# A minibinder for an inclusion body protein of Bradyrhizobium ivorense

The target is an inclusion body protein from Bradyrhizobium ivorense, or possibly one domain of it. The site is a patch of mostly hydrophobic side chains on its strands, bordered by loops and acidic residues.

Target sequence: MGTVDALIVVDTEGALSSGSAVDNSFLVDNNGYLGSWNEGTPTLNTVVQDGQVANWSVTPVSATGQVSITGFSGQMISTSVCKPAPQVGNPDVWSGRIESHGQFASFSYTIALSIGGRPMTLNSFIKVV

Starting binder, 63 residues: MVEVRSLQELMEVYAEALRTGKKERVRVPDDLSPERRKRILELFIILSPFFPEDVEVTLEYRR

Predicted structure:
């Protein structure tokens, strides 16, 4: 049983100047399917399987930028399909096990970020196969 | 080989390489400011551990 790693890359200077994390962020994963945040498209669909552990992390493009994940919400959480929490021993990484309850569907979620101390959000999806 | 002038364009190259399974070569042109070229390289360095061998970035002068 493997892991799926999702990385949120944030142009923090652009996000702070525009007020928009959506327009200044790129979501990628290492599961080889949908790997980028498309302008005008609100979502990355990270392909997952029931029982996998998904890991989320965030990094600024510029090393002097500051960004962190502050929480997760949305359908993925309210249905208990995945409830990411800070990883023990590595709290900059948020981890959760996929528990699809027998459903092969897309589940939406919202990532709360702190970008330079300002709260901003991103929206994405997982697709359980 | 494709020319990349922005962070978004580099992400589009990665997305295409992932979709096709083919390695891409990227050139960052010399008419961008040093700061803009640096940011593109920084993004490449961040992404390369995730997708080793999917994209090769070259800082080349236009020919």
């Amino acid at each position: 049983m493997g892991t799926v790693d999702a990385l949120i890359v944030v142009d923090t200077e652009g996000a702070l100047s525009s007020g928009s994390a959506v327009d200044n962020s790129f979501l990628v994963d290492n599961n080889g399917y949908l790997g980028s945040w498309n302008e005008g498209t609100p979502t990355l669909n990270t392909v997952v399987q029931d029982g996998q552990v998904a890991n989320w992390s965030v990094t600024p493009v510029s090393a002097t930028g500051q960004v962190s994940i502050t929480g997760f919400s949305g359908q993925m959480i309210s249905t208990s399909v995945c409830k990411p929490a800070p990883q023990v021993g590595n709290p900059d990484v948020w981890s959760g096990r996929i528990e699809s309850h027998g459903q092969f569907a897309s589940f939406s979620y919202t990532i709360a970020l702190s970008i330079g101390g300002r709260p901003m959000t991103l929206n994405s999806f997982i697709k359980v196969v | 080989m494709v020319e990349v002038r922005s962070l978004q364009e580099l992400m589009e190259v990665y997305a295409e390489a992932l979709r096709t399974g083919k390695k891409e070569r990227v050139r960052v042109p010399d008419d961008l400011s040093p700061e803009r070229r640096k940011r593109i390289l920084e993004l490449f360095i961040i992404l390369s551990p995730f997708f080793p061998e999917d994209v090769e970035v070259t800082l080349e002068y236009r020919r």

The binder's first helix sets L7 and M11 against target F26. Its second helix lays L43, I46 and F50 across the patch, while binder R39 forms a salt bridge with target D11.

All structures and outcomes here are predictions, with no affinity measurements behind them. Each step swaps binder residues in the running best, and only improvements carry forward.

## The helices against the hydrophobic patch

Step 1. Is it correct to say that L7A with L43I outperforms the starting design in predicted binding?

Result: Incorrect; it underperforms. Binder L7 rests against target D11, F26 and V61, and binder L43 against target V9. The variant cannot be placed reliably. Either alanine's short reach or isoleucine's different branching could spoil the fit.

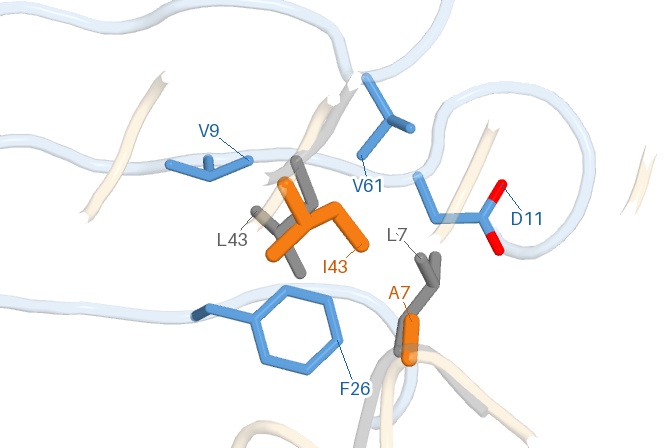
L7A and L43I beside target V9, D11, F26 and V61, with old side chains gray, new ones orange and target residues blue. Only one of the repeated predictions is pictured each time, with dashes for its possible hydrogen bonds; some don't hold up in repeat predictions, and the text doesn't count them.

Step 2. Does L47A give better predicted affinity than the running best has?

Result: No, poorer affinity. Binder L47 only grazes target V9 and V28, yet alanine leaves the binding position uncertain. Some hydrophobic bulk is probably needed here.

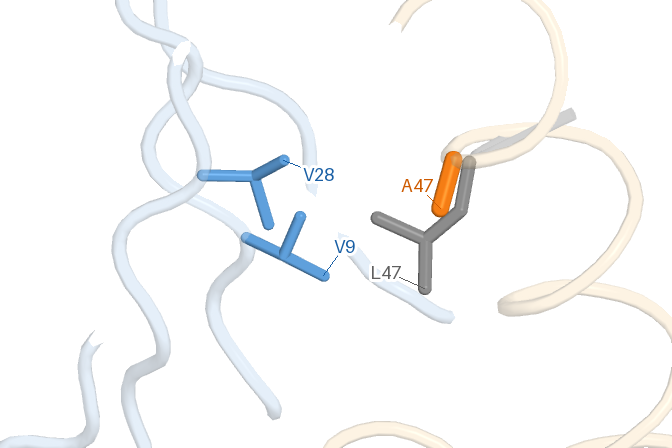
L47A beside target V9 and V28.

Step 3. Does F50N weaken predicted binding?

Result: Yes, it does. The ring of binder F50 spans target D5, L7, V28, D29 and N30, whereas asparagine keeps only target L7. Elsewhere, binder Q8 gains target F26 and binder L7 loses target V61. Giving up the broad aromatic surface is the likely cost.

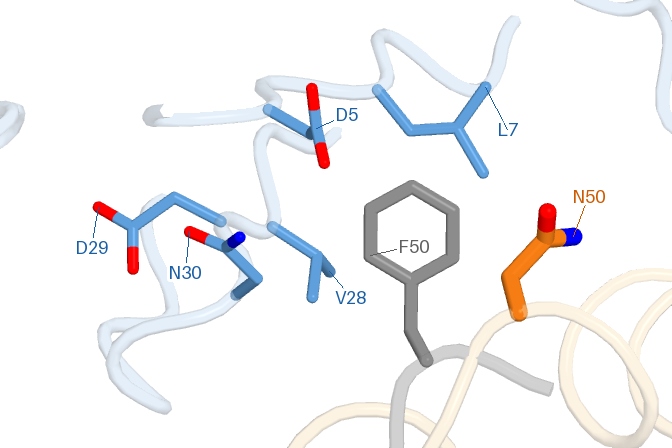
F50N among target D5, L7, V28, D29 and N30.

Step 4. Is it correct that L18R with I46Y outperforms the running best in modelled binding?

Result: Incorrect; it falls far behind. Binder L18 skims target G32, and binder I46 lies against target T59 and V61. No dependable complex emerges after the swaps. Tyrosine may be too bulky, but arginine's charge could also contribute.

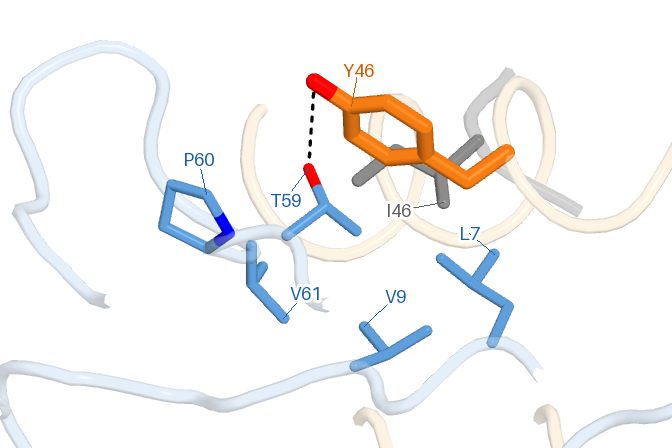
I46Y near target V9, T59, P60 and V61.

Step 5. Does L43Q improve the expected affinity?

Result: No, it is much poorer. Binder L43 meets target V9, while the glutamine variant has no reliable placement. A polar amide probably pays to shed its water beside a valine side chain that offers no hydrogen bond in return.

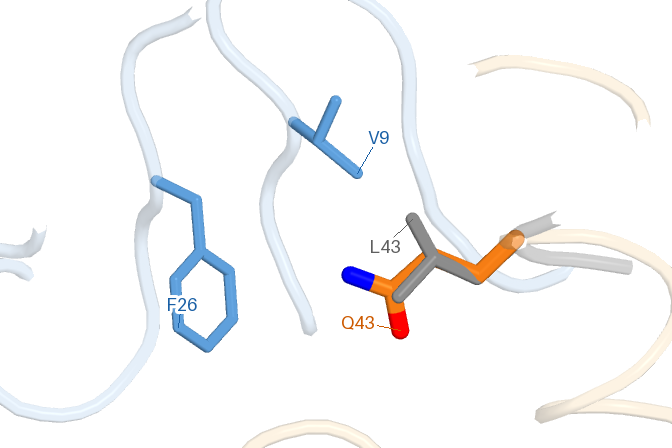
L43Q beside target V9 and F26.

Step 6. Does L7V with R39Q weaken computed binding?

Result: Yes, it does. Binder V7 keeps target V61 but no longer reaches target D11 or F26. Binder Q39 gives up the salt bridge to target D11 and merely brushes target V61. Binder Q8 gains target F26, while binder I46 loses target V61. Leaving the aspartate without a positive partner may explain part of the decline.

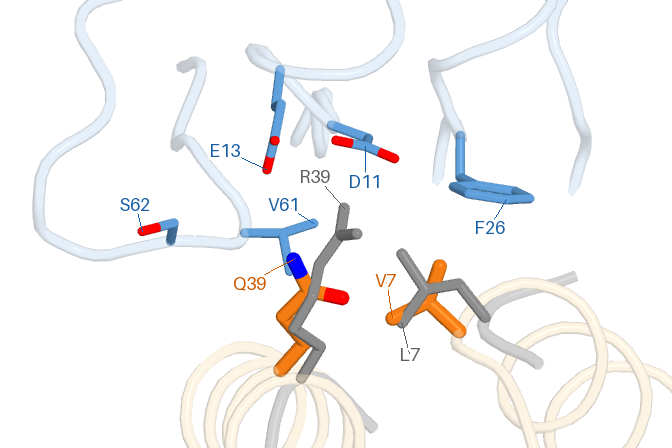
L7V and R39Q near target D11, E13, F26 and V61.

Step 7. Is it correct that L47V outperforms the running best in predicted binding?

Result: Correct; it outperforms it, and L47V carries forward. Valine touches target V9 and V28 as lightly as leucine does, so local contacts do not explain the gain. Elsewhere, binder R39 gains packing with target E13 and binder P52 with target Y33, while binder L7 loses target V61. The shorter side chain may let the binder settle differently.

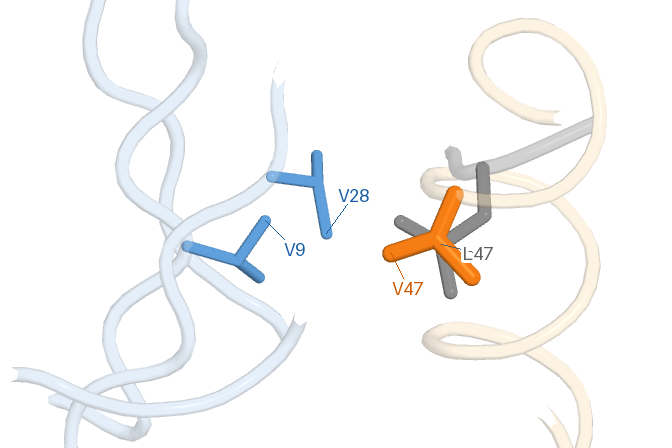
L47V beside target V9 and V28.

Step 8. Does Q8E with V47L give better modelled affinity?

Result: No, poorer affinity. Binder position 8 grazes target F26 either way. The restored leucine presses more closely on target V28, but binder P52 loses target Y33. Undoing the previous gain is a plausible cause, although glutamate may add to it.

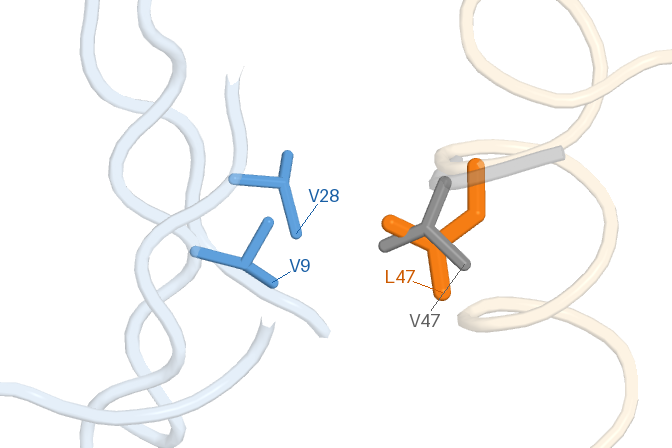
V47L beside target V9 and V28.

Step 9. Does I46G with P52S weaken predicted binding?

Result: Yes, greatly. Binder I46 covers target V9, T59 and V61, whereas glycine hardly reaches target T59. Serine drops the proline's contact with target Y33. The binder shifts, gaining contacts with target V28, V61 and S62 but losing others with target G32, E39 and G40. Lost packing and glycine's tendency to loosen helices could both matter.

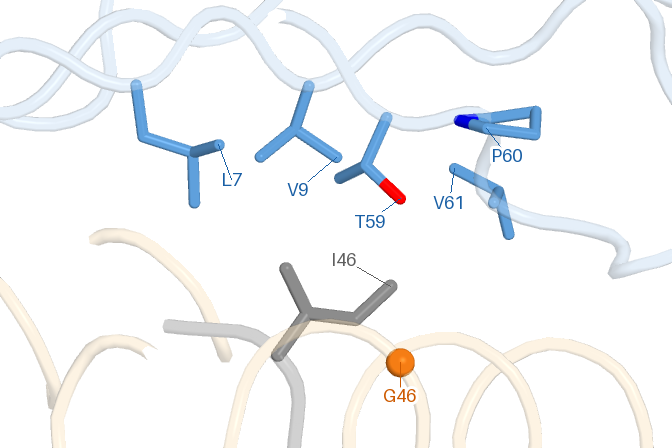
I46G near target V9, T59, P60 and V61.

## The acidic rim and the binder's loops

Step 10. Is it correct that L7K with R39S outperforms the running best in computed binding?

Result: Correct; it does, and both swaps carry forward. Binder S39 gives up arginine's salt bridges to target D11 and E13, but binder K7 now bridges to target D11 and lies along target F26 and V61. Binder V47 also settles against target V28. Lysine seems suited to this border, with its hydrocarbon stem on the patch and its charged tip at the acid, though neither swap is tested alone.

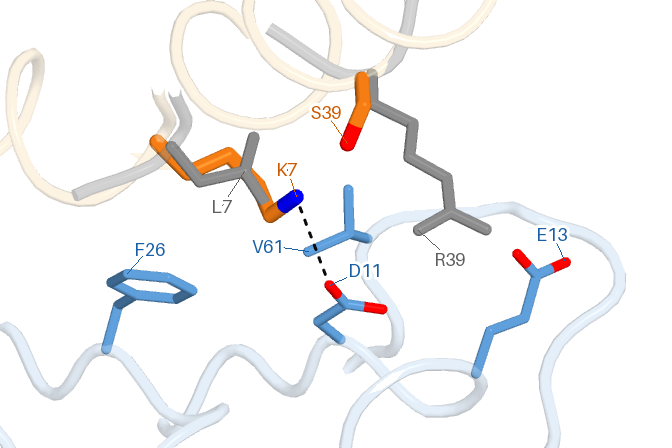
L7K and R39S near target D11, E13, F26 and V61.

Step 11. Does K7R with F51Y give better predicted affinity?

Result: No, far poorer affinity. Binder K7 pairs with target D11, and binder F51 sits against target V28 and E39. The variant's placement is uncertain. Both swaps look conservative, but arginine's broader tip or tyrosine's added hydroxyl may not fit.

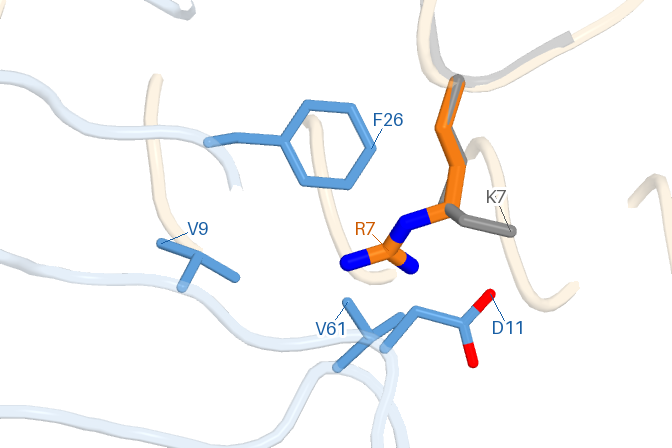
K7R near target V9, D11, F26 and V61, with the variant laid onto the earlier design's pose.

Step 12. Does F50Y with D54F weaken modelled binding?

Result: No, binding looks unaffected, and neither swap is kept. Binder Y50 retains the ring's partners except target N30. Binder F54 still leans on target Y33 but lacks aspartate's hydrogen bond to it, and binder L18 loses that tyrosine. Another aromatic ring appears tolerable at position 50, unless the swaps offset each other.

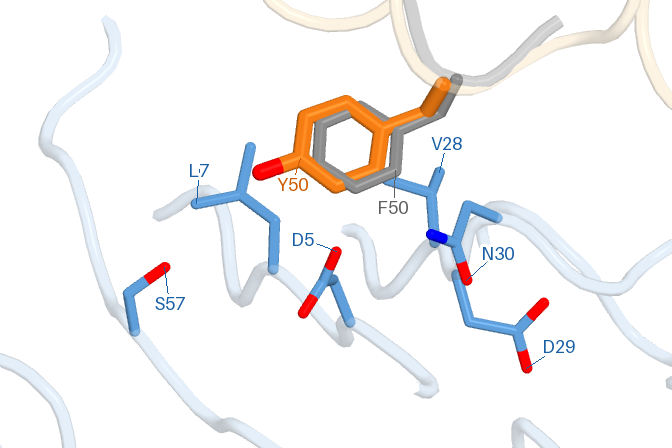
F50Y among target D5, L7, V28, D29 and N30.

Step 13. Is it correct that P29A outperforms the running best in predicted binding?

Result: Incorrect; performance is on par, so proline stays. Neither residue makes lasting contact with the target from this binder loop, which probably explains the indifference.

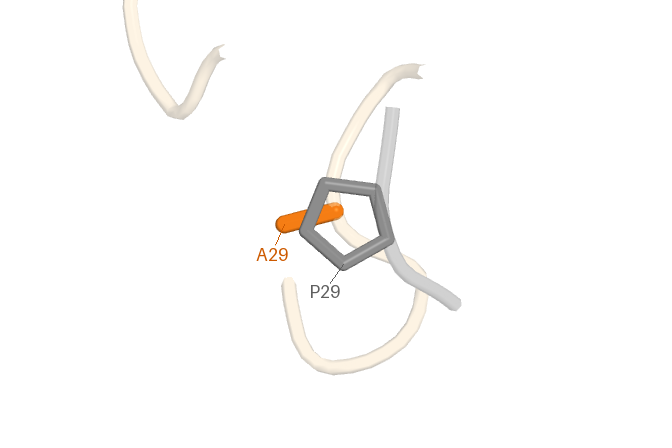
P29A, with no target residue close enough to be drawn.

## The central patch and its flanks

Step 14. Does L43F with V47T improve the expected affinity?

Result: No, it is much poorer. Binder L43 nestles against target V9 and F26, and binder V47 against target V28. The variant finds no convincing fit. Phenylalanine may crowd the patch, while threonine brings a hydroxyl into nonpolar surroundings.

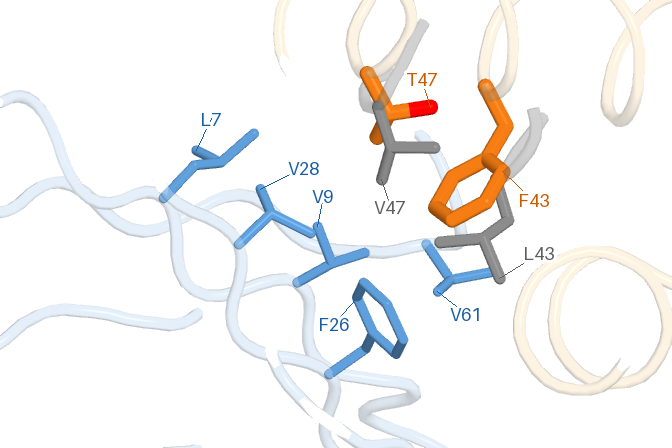
L43F and V47T near target V9, F26 and V28.

Step 15. Does Q8K weaken computed binding?

Result: No, binding looks unchanged, and glutamine stays. Both side chains only skim target F26, suggesting that binder position 8 is peripheral.

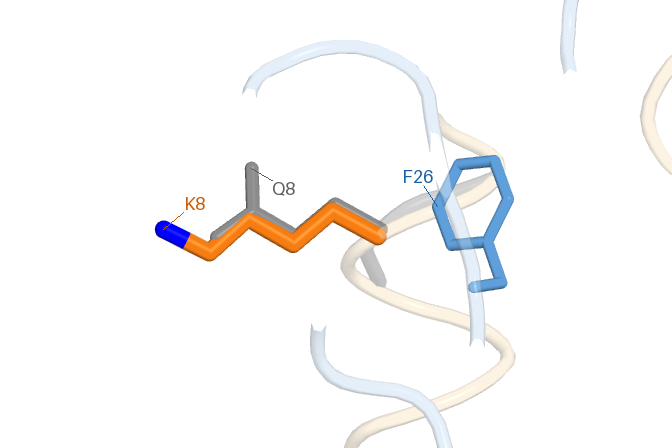
Q8K beside target F26.

Step 16. Is it correct that L43F alone outperforms the running best in modelled binding?

Result: Incorrect; it underperforms by a wide margin. Leucine's fit against target V9 and F26 gives way to an uncertain complex. This swap is enough to produce a loss like that of step 14, so position 43 apparently needs a particular shape as well as hydrophobicity.

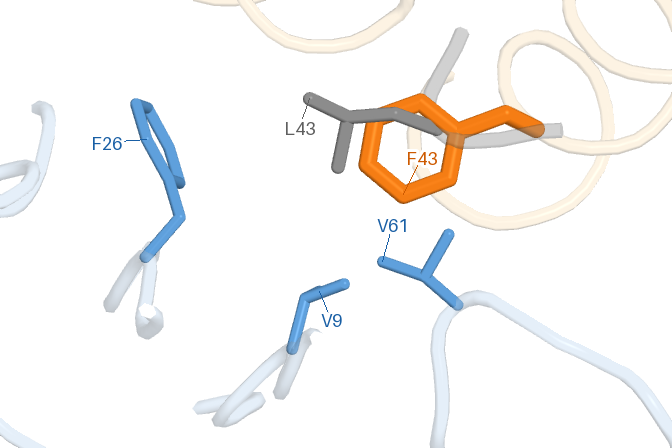
L43F beside target V9, F26 and V61.

Step 17. Does M11K with E42L give better predicted affinity?

Result: No, far poorer affinity. Binder M11 contacts target F26 and G40, while binder E42 brushes target V61 and S62. The variant cannot be positioned reliably. Burying lysine's charge is a plausible penalty, but the leucine's effect cannot be separated from it.

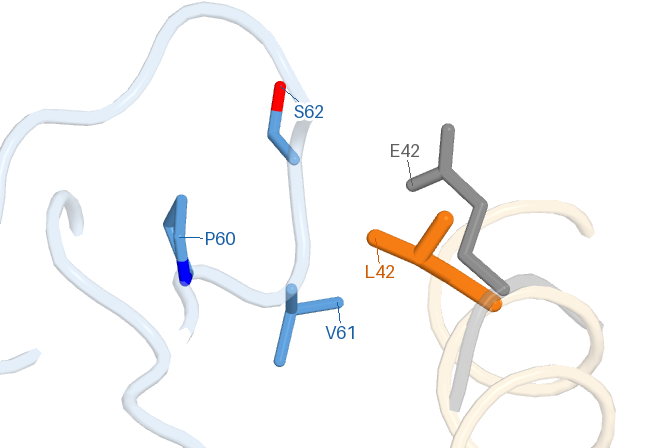
E42L near target P60, V61 and S62, with the variant laid onto the earlier design's pose.

Step 18. Does L18S with L43N weaken expected binding?

Result: Yes, severely. Binder L18 rests on target G32, Y33 and E39, and binder L43 on target V9 and F26. With smaller, polar replacements, no trustworthy arrangement emerges. The swaps probably strip away hydrophobic packing, echoing L43Q.

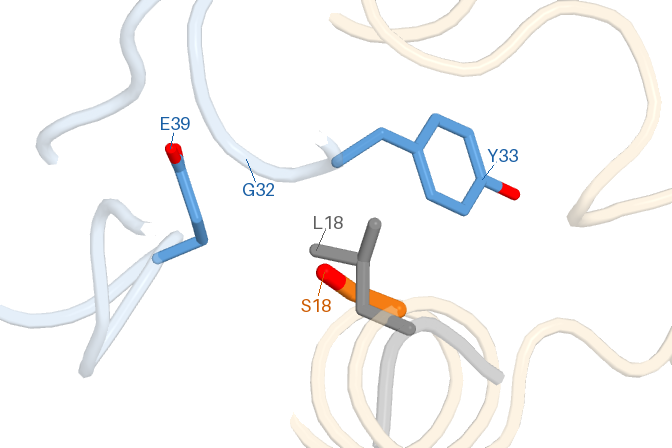
L18S near target G32, Y33 and E39, with the variant laid onto the earlier design's pose.

Step 19. Is it correct that K23P with E42N outperforms the running best in predicted binding?

Result: Correct; it does, and both swaps are kept. Where binder E42 makes only glancing contact, asparagine sits against target V61 and hydrogen-bonds to its backbone, although binder I46 loses that valine. Binder position 23 has no stable target contact before or after. The new hydrogen bond is a plausible source of the gain, but proline could act through the binder's fold.

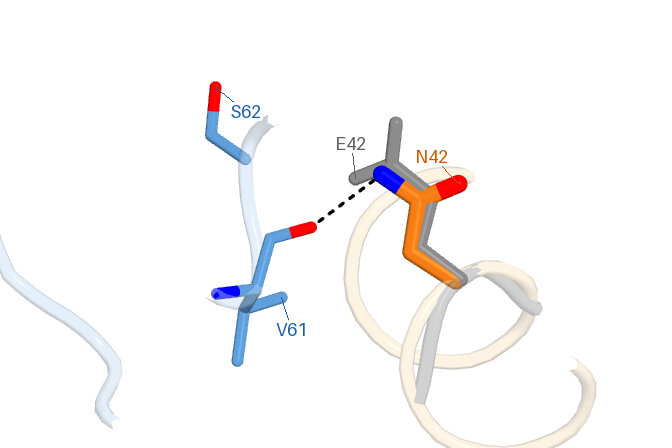
E42N beside target V61 and S62.

## The whole interface

The best design comes from step 19 and carries L7K, K23P, R39S, E42N and L47V. It is predicted to bind far better than the start, with a confidently modelled interface.

Final binder: MVEVRSKQELMEVYAEALRTGKPERVRVPDDLSPERRKSILNLFIIVSPFFPEDVEVTLEYRR

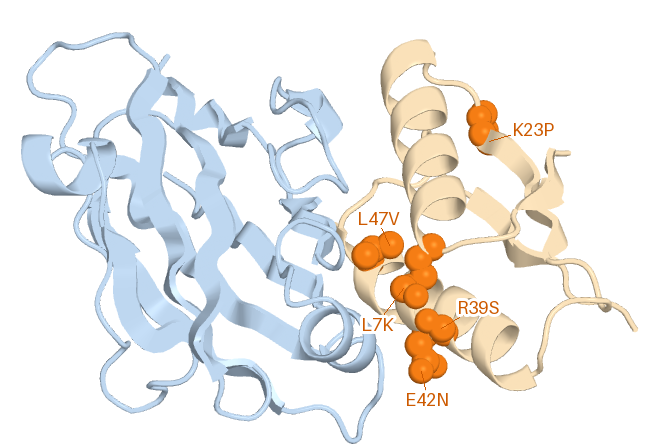
The final complex, with the target pale blue, the binder pale orange and side chains that differ from the start as orange spheres.

The predictions favor a closely fitted hydrophobic face on the binder's second helix: leucine at 43 against target V9 and F26, isoleucine at 46 against target V9 and T59, compact valine at 47 against target V28, and an aromatic ring at 50. Binder M11, L18, F51 and P52 extend this nonpolar surface, though each is tested only alongside another swap.

At the rim, they favor polar groups with specific partners: binder K7 for target D11, and binder N42 for the backbone of target V61. These arrive together with binder S39 and P23, respectively.

They disfavor an aromatic or polar residue at binder position 43, alanine or leucine at 47, and a small polar residue at 50. Less certainly, paired swaps argue against small residues at 7, glycine or tyrosine at 46, charged or polar residues at 11 and 18, and K7R combined with F51Y.